# Nanobody design against a bacterial phage ABA sandwich domain-containing protein

Target sequence: MHPEIRKILSQKDIEWYGDLEDDCSARWAGLILRAEMMDDDRWWWAVSDAKNDLLEIDSSNNHDLICKTATSARTRAETAAKEYIHSFLGL

Starting nanobody (numbered sequentially along the chain): QVQLVESGGGLVQAGGSLRLSCVVSGSGVRILMGGWYRQAPGKQRELVAAILPDDIGLYVDSVKGRFTISKDNAKKTVYLQMNSLKPEDTADYFCNLPIYQNSIRQVWGQGTQVTVSS

The two are predicted to dock like this:
């Protein structure tokens, strides 16, 4: 990730709402981030486009590694959202 | 075929204002987000401002409070309002927009020169 783009994106905080240990969401940069506990020690996460019929951009379903904690799931969702936005900024 | 055309540059006195426009041509084009960039002689191209999918503008520190990025999808245009211009803002200004047309692609314009005299 280009350092200047990382810096400018950091101006916008990601705030999670809901039950942070069960089912939570964030709205950031026009995206919706979700993190949801499926079973003990197994978390699902997703990023979708809020303006485009919730089109899935990425999710834990696209990756082999299972998130075992709420924090891991939120971190993976945040990383995916930032990479999506970064991919559209030229440099 | 998608093209970007920047306009609105020119020569202006320090403290003055300019409004840059970046018009997207082509059918079926939707502006998702975008950025304005500048390149001064002998320097690398740098980001100036970005507009996010939620229409929020983000700015580098050197232009914060002076420049405003906006977009108008009905006109297929991204703007940069530049106020309180300084000689240090002298550069060639470029827009870059990811364009959704079956897939997302990066498109650059040709640039528009801004010269700020003291």
């Amino acid at each position: 990730m280009h350092p200047e783009i990382r810096k400018i994106l950091s101006q916008k905080d990601i705030e999670w709402y809901g039950d942070l240990e069960d089912d939570c969401s964030a709205r950031w940069a026009g995206l919706i981030l979700r993190a949801e506990m499926m079973d003990d020690d197994r978390w699902w996460w997703a990023v979708s486009d809020a303006k485009n019929d919730l089109l899935e951009i990425d999710s834990s379903n696209n990756h082999d590694l299972i998130c075992k904690t709420a924090t891991s799931a939120r971190t993976r969702a945040e990383t995916a959202a930032k990479e999506y936005i970064h991919s559209f900024l030229g440099l | 075929q998608v093209q970007l055309v920047e306009s609105g540059g020119g020569l202006v006195q320090a403290g003055g204002s300019l409004r840059l426009s970046c018009v997207v041509s082509g059918s079926g084009v939707r502006i998702l987000m975008g950025g304005w960039y500048r390149q001064a002689p002998g320097k690398q191209r740098e980001l100036v401002a970005a507009i996010l999918p939620d229409d929020i503008g983000l700015y580098v520190d050197s232009v914060k409070g002076r420049f405003t990025i906006s977009k108008d999808n009905a006109k297929k245009t991204v703007y940069l309002q530049m106020n309180s211009l300084k000689p240090e803002d002298t550069a060639d200004y470029f827009c870059n927009l990811p364009i959704y047309q079956n897939s997302i692609r990066q498109v650059w314009g040709q640039g528009t020169q801004v010269t700020v005299s003291s």

All structures and changes in binding described here are computed predictions, and none has been checked by experiment.

## 1. p.Ile104Met

The p.Ile104Met variant, in CDR3, is level by the score with the parent sequence, here the starting nanobody, and is not kept. Ile104 rests against the target's Phe88, whereas the more flexible methionine only grazes Phe88 and Tyr84. Gains elsewhere, including a backbone hydrogen bond from the binder's Asp54 to the target's Ala29, may offset the looser fit.

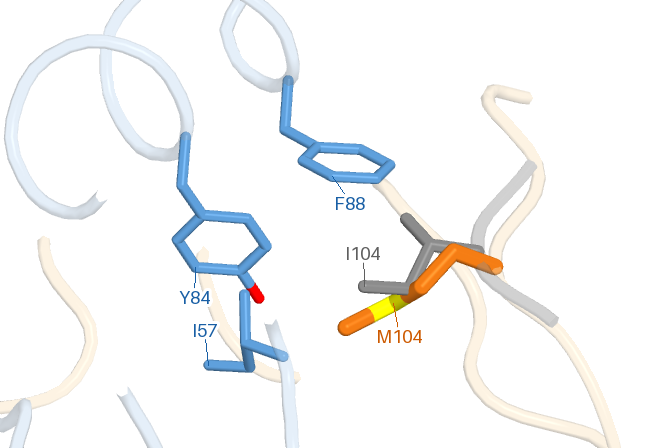
The p.Ile104Met edit near target Ile57, Tyr84 and Phe88, with the old binder laid onto the new pose, the old side chain gray, the new one orange and target residues blue. These views use one predicted model apiece and draw its polar contacts as dashes; the text follows the consensus of the predictions, so the two can differ.

## 2. p.Asp54Val

In CDR2, p.Asp54Val is predicted to diminish binding. Asp54 forms a salt bridge with the target's Lys12 and lies against its Ala29–Gly30 loop. Valine cannot make that bridge, and its branched shape may suit the loop poorly, but the new complex is too uncertain to show this.

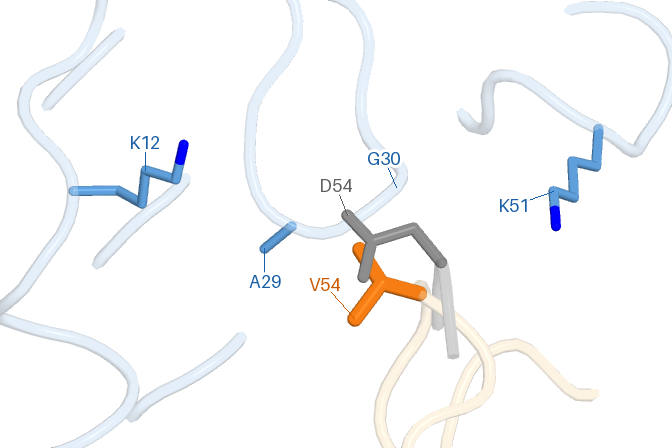
Target Lys12, Ala29, Gly30 and Lys51 around p.Asp54Val.

## 3. p.Leu52Asp

Another CDR2 edit, p.Leu52Asp, gives a much poorer predicted binder. Leu52 sits against the target's Lys12 and Ala29. Aspartate replaces that nonpolar surface with a charge that is probably costly to bury, and the variant has no reliable binding pose.

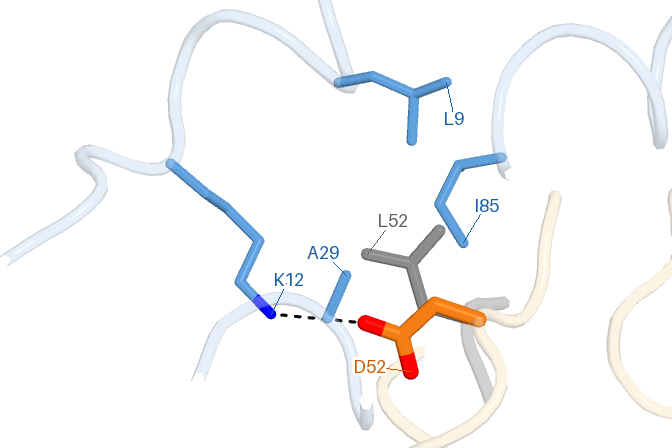
The p.Leu52Asp site with target Leu9, Lys12, Ala29 and Ile85.

## 4. p.Leu52Glu

The p.Leu52Glu variant is far inferior by the score. Glutamate reaches further than aspartate and could in principle pair with the target's Lys12, yet no dependable complex emerges. Leucine's nonpolar contact with Lys12 and Ala29 appears more valuable than a complementary charge.

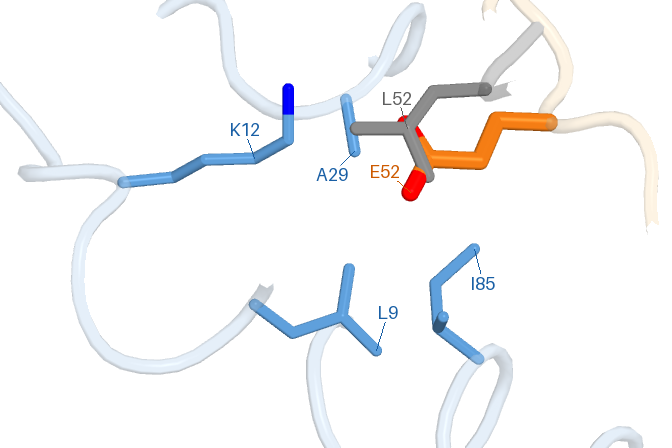
Target Leu9, Lys12, Ala29 and Ile85 beside p.Leu52Glu.

## 5. p.Asp54Leu

With p.Asp54Leu, the nanobody becomes a much poorer predicted binder. Leucine branches like aspartate but is larger and uncharged, so it gives up the salt bridge to the target's Lys12. The pose is uncertain, but as with valine, a hydrophobic group seems a poor substitute beside the target's Ala29 and Gly30.

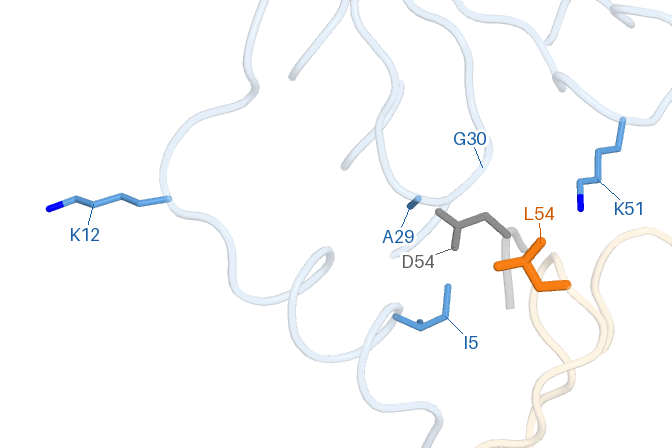
The p.Asp54Leu edit with target Ile5, Lys12, Ala29, Gly30 and Lys51.

## 6. p.Asp54Arg

The p.Asp54Arg edit is predicted to diminish binding sharply. It puts a long, positive side chain where aspartate pairs with the target's Lys12. Repulsion and crowding are both plausible, though there is no trustworthy pose in which to check either.

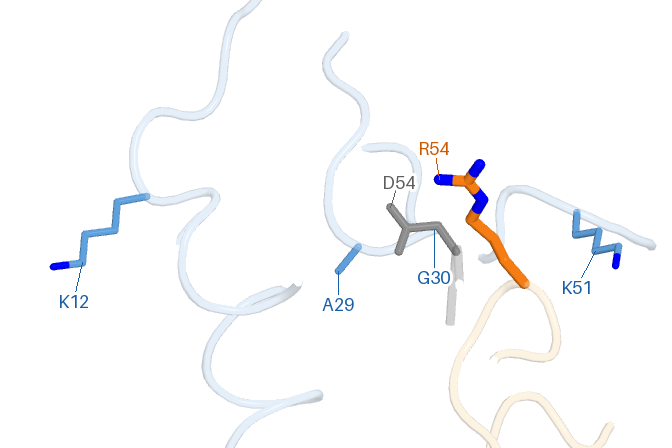
The p.Asp54Arg site and target Lys12, Ala29, Gly30 and Lys51.

## 7. p.Leu52Phe

By the score, p.Leu52Phe is inferior to the parent sequence. Phenylalanine stays nonpolar, which may be why it costs less than the acidic residues, but the binder's placement still becomes uncertain. The space leucine fills beside the target's Lys12 and Ala29 may not accommodate a rigid ring.

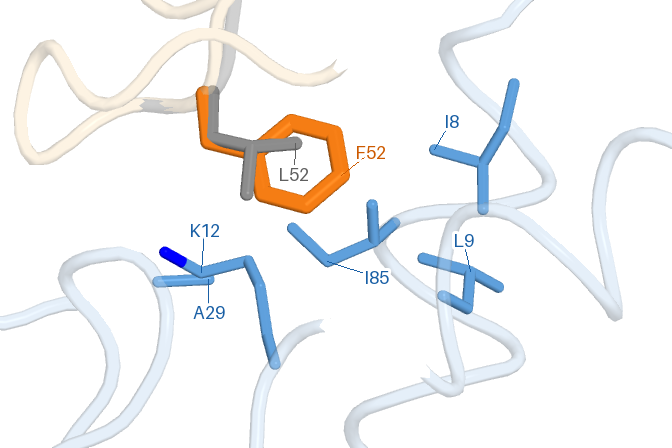
Target Ile8, Leu9, Lys12, Ala29 and Ile85 around p.Leu52Phe.

## 8. p.Asp54Glu

The p.Asp54Glu variant is a poorer predicted binder. It keeps the negative charge that pairs with the target's Lys12 and adds just one methylene, yet yields no reliable complex. Charge alone is evidently insufficient, and aspartate's compact fit against the target's Ala29 and Gly30 probably matters too.

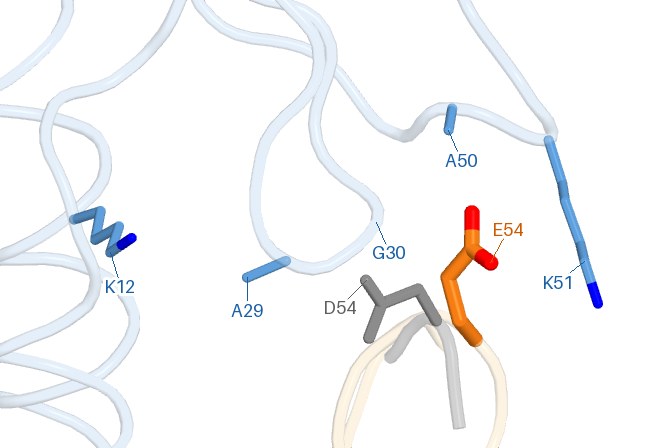
The p.Asp54Glu edit beside target Lys12, Ala29, Gly30, Ala50 and Lys51.

## 9. p.Pro53Asp

In CDR2, p.Pro53Asp leaves predicted binding about the same and is not kept. Pro53 contacts the target's Ala29 and Ile85, and its backbone hydrogen-bonds to the target's Lys51. Aspartate trades these for contact with the target's Gly30.

Elsewhere, the binder's Leu52 reaches target Trp28 and its Asp54 hydrogen-bonds to the target's Ala29 backbone, while its Gln106 loses contact with target Ser87 and Phe88. The gains and losses seem to cancel.

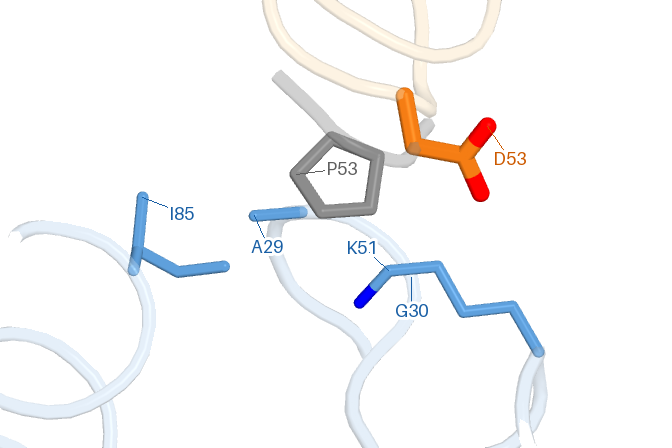
Target Ala29, Gly30, Lys51 and Ile85 at the p.Pro53Asp site.

## 10. p.Ile56Thr

The CDR2 edit p.Ile56Thr is predicted to boost binding. Ile56 only brushes the target's Lys12, whereas threonine both rests against it and forms a hydrogen bond with it. Threonine keeps the β-branched shape and adds a hydroxyl, which likely suits a charged neighbor better. This variant becomes the parent sequence.

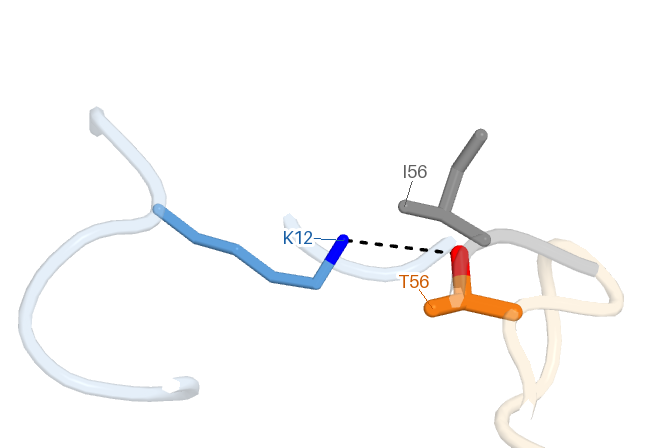
The p.Ile56Thr edit next to target Lys12.

## 11. p.Leu32Asn

The p.Leu32Asn variant, in CDR1, is comparable by the score to the new parent sequence and is not carried forward. Leu32 has no persistent target contact at this stage, and asparagine makes only glancing contact with the target's Asp49 and Lys51, so little is lost or gained. The binder's Tyr100 also meets the target's Phe88, without evident benefit.

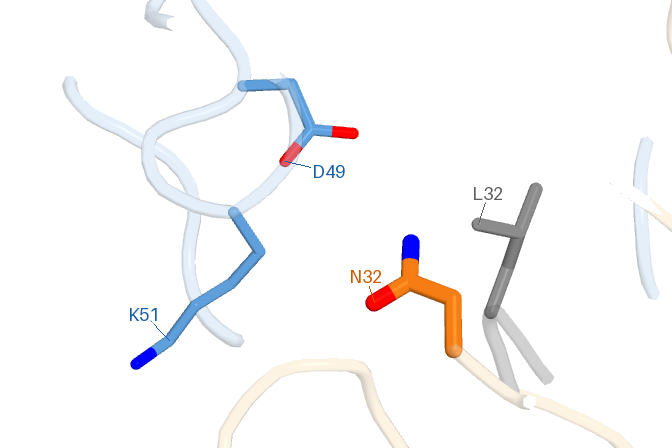
The p.Leu32Asn edit near target Asp49 and Lys51, with the old binder laid onto the new pose.

## 12. p.Leu52Tyr

A much poorer predicted binder results from p.Leu52Tyr. Tyrosine brings both a ring and a polar hydroxyl to leucine's place beside the target's Lys12 and Ala29, and the pose cannot be trusted. Together with the aspartate, glutamate and phenylalanine variants, this suggests a site that needs a nonpolar side chain of moderate size.

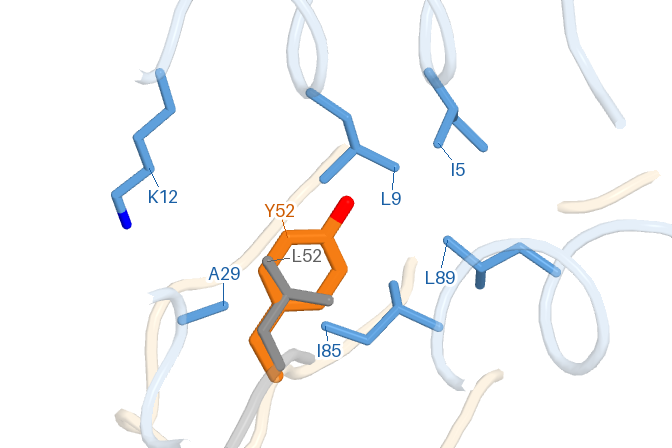
Target Ile5, Leu9, Lys12, Ala29, Ile85 and Leu89 around p.Leu52Tyr.

## 13. p.Leu58Tyr

In CDR2, p.Leu58Tyr is inferior by the score. Leu58 lies against Ile8 and Leu9 on the target's first helix. Tyrosine keeps Ile8, reaches Ile5 and hydrogen-bonds to Glu4 on that helix, but gives up Leu9.

The binder's Pro53 also loses target Ala29, although its Leu32 and Leu47 gain contacts. The larger ring may shift CDR2 at a cost that the new interactions do not repay.

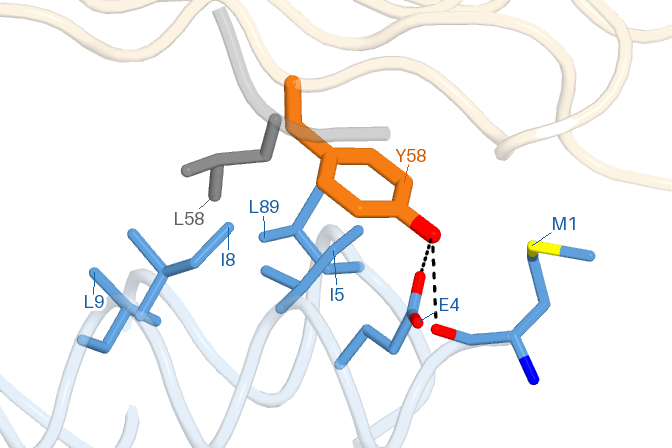
The p.Leu58Tyr edit with target Glu4, Ile5, Ile8, Leu9 and Leu89.

## 14. p.Tyr59Trp

Predicted binding is essentially unchanged by p.Tyr59Trp, at the end of CDR2, and the parent sequence stays. Tyr59 has no lasting target contact in that sequence, and tryptophan only skims the target's Glu4 and Ile5, so the larger ring probably has little to engage. A salt bridge appears between the binder's Arg30 and the target's Asp53 without a clear gain.

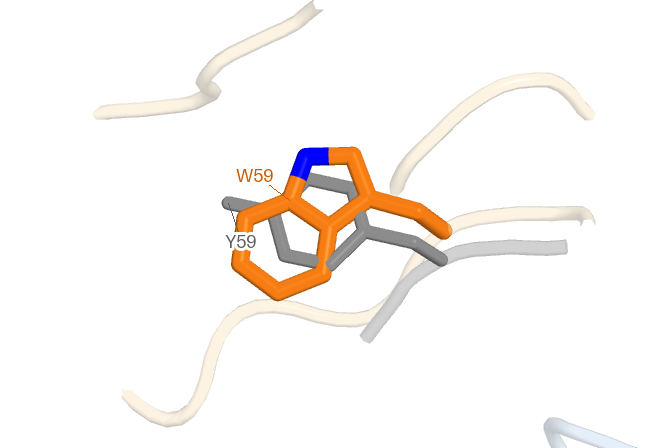
The p.Tyr59Trp site, with no target residue close enough to be drawn.

## 15. p.Pro98Leu

The CDR3 edit p.Pro98Leu is predicted to boost binding greatly. Pro98 contacts the target's Phe88, while leucine reaches both Tyr84 and Phe88, one helical turn apart. The longer aliphatic side chain likely covers this aromatic patch more fully, and removing proline may also let the loop adjust.

CDR1 engages as well: Arg30 forms a salt bridge with target Asp53 and a hydrogen bond to the backbone of target Asn52, and Leu32 settles against target Leu55. The binder's Thr56 loses its hydrogen bond to target Lys12. The parent sequence is now p.Ile56Thr/p.Pro98Leu.

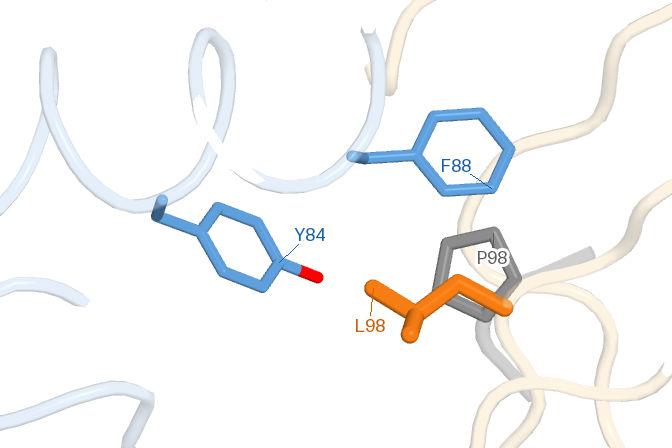
Target Tyr84 and Phe88 beside p.Pro98Leu.

## 16. p.Asp54Ala

Against this parent sequence, p.Asp54Ala is far inferior by the score. Asp54 now lies against the target's Ala29 and Gly30, with a backbone-to-backbone hydrogen bond to Ala29. Alanine keeps both Ala29 interactions but loses Gly30.

The binder's Leu47, Leu58 and Asp61 also lose contacts with target His2, Leu9 and Glu4, respectively. Asp54 has no salt bridge to target Lys12 in this parent sequence, so its value may lie in seating CDR2 and the nearby framework, a role that would fit the other replacements at this position too.

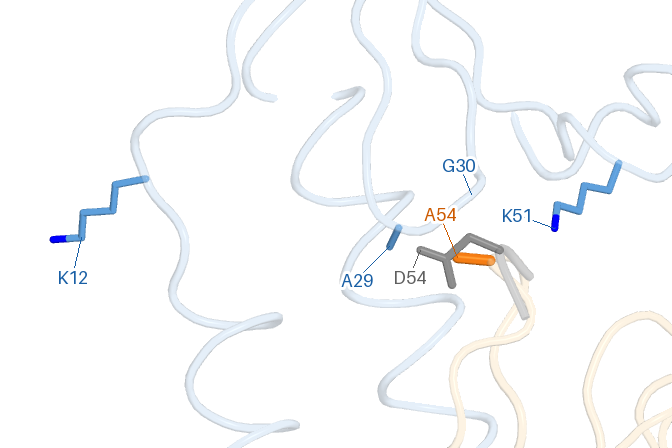
The p.Asp54Ala edit with target Lys12, Ala29, Gly30 and Lys51.

## 17. p.Leu32Ser

The p.Leu32Ser variant is a poorer predicted binder and is not kept. Leu32 now rests against the target's Asn52 and Leu55, and serine exchanges those contacts for hydrogen bonds to target Asp49 and Tyr84. The binder's Ile31 gains a backbone hydrogen bond to target Asn52, and its Thr56 regains target Lys12. However, its Arg30, Leu58 and Ile104 lose their links to target Asn52, Leu9 and Leu55, respectively.

The added polar bonds apparently do not make up for the lost nonpolar contact. Asparagine may have been tolerated earlier because Leu32 was not yet engaged.

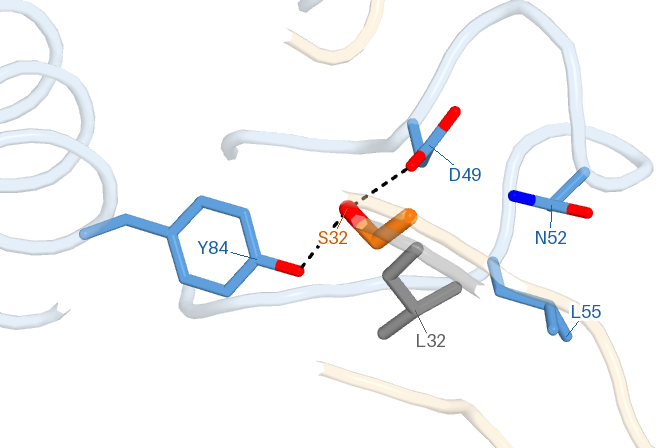
Target Asp49, Asn52, Leu55 and Tyr84 around p.Leu32Ser.

## The final design

The best design is p.Ile56Thr/p.Pro98Leu, a much better predicted binder than the starting nanobody, with a confidently modelled interface.

Final sequence: QVQLVESGGGLVQAGGSLRLSCVVSGSGVRILMGGWYRQAPGKQRELVAAILPDDTGLYVDSVKGRFTISKDNAKKTVYLQMNSLKPEDTADYFCNLLIYQNSIRQVWGQGTQVTVSS

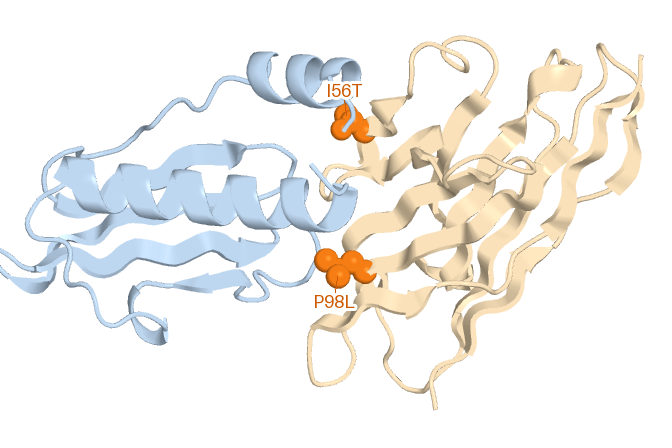
The whole final complex, with the target pale blue, the binder pale orange and the side chains changed by p.Ile56Thr/p.Pro98Leu as orange spheres.

## What this target wants from a binder

The predictions favor nonpolar cover for the target's Tyr84, Ile85 and Phe88, supplied mainly by the binder's Met33, Leu52, Pro53 and Leu98. Leucine at 98 gives the largest predicted gain. The binder's Leu32, Tyr100 and Ile104 gather around target Leu55, and its Leu58 meets target Ile5 and Leu9.

Among polar residues, the predictions favor the binder's Asp54 against the target's Ala29–Gly30 loop, and threonine over isoleucine at 56, although its hydrogen bond is absent from the final model. Salt bridges join binder Arg30 to target Asp53 and binder Asp55 to target Lys51, but neither is tested by an edit.

The predictions argue against acidic or aromatic residues at binder position 52, tyrosine at 58, serine at 32 once Leu98 is present, and every tested replacement of Asp54, even glutamate. The edits tried at 53, 59 and 104 make little difference. Extra hydrogen bonds appear to be a poor trade here when they displace well-fitted nonpolar contacts.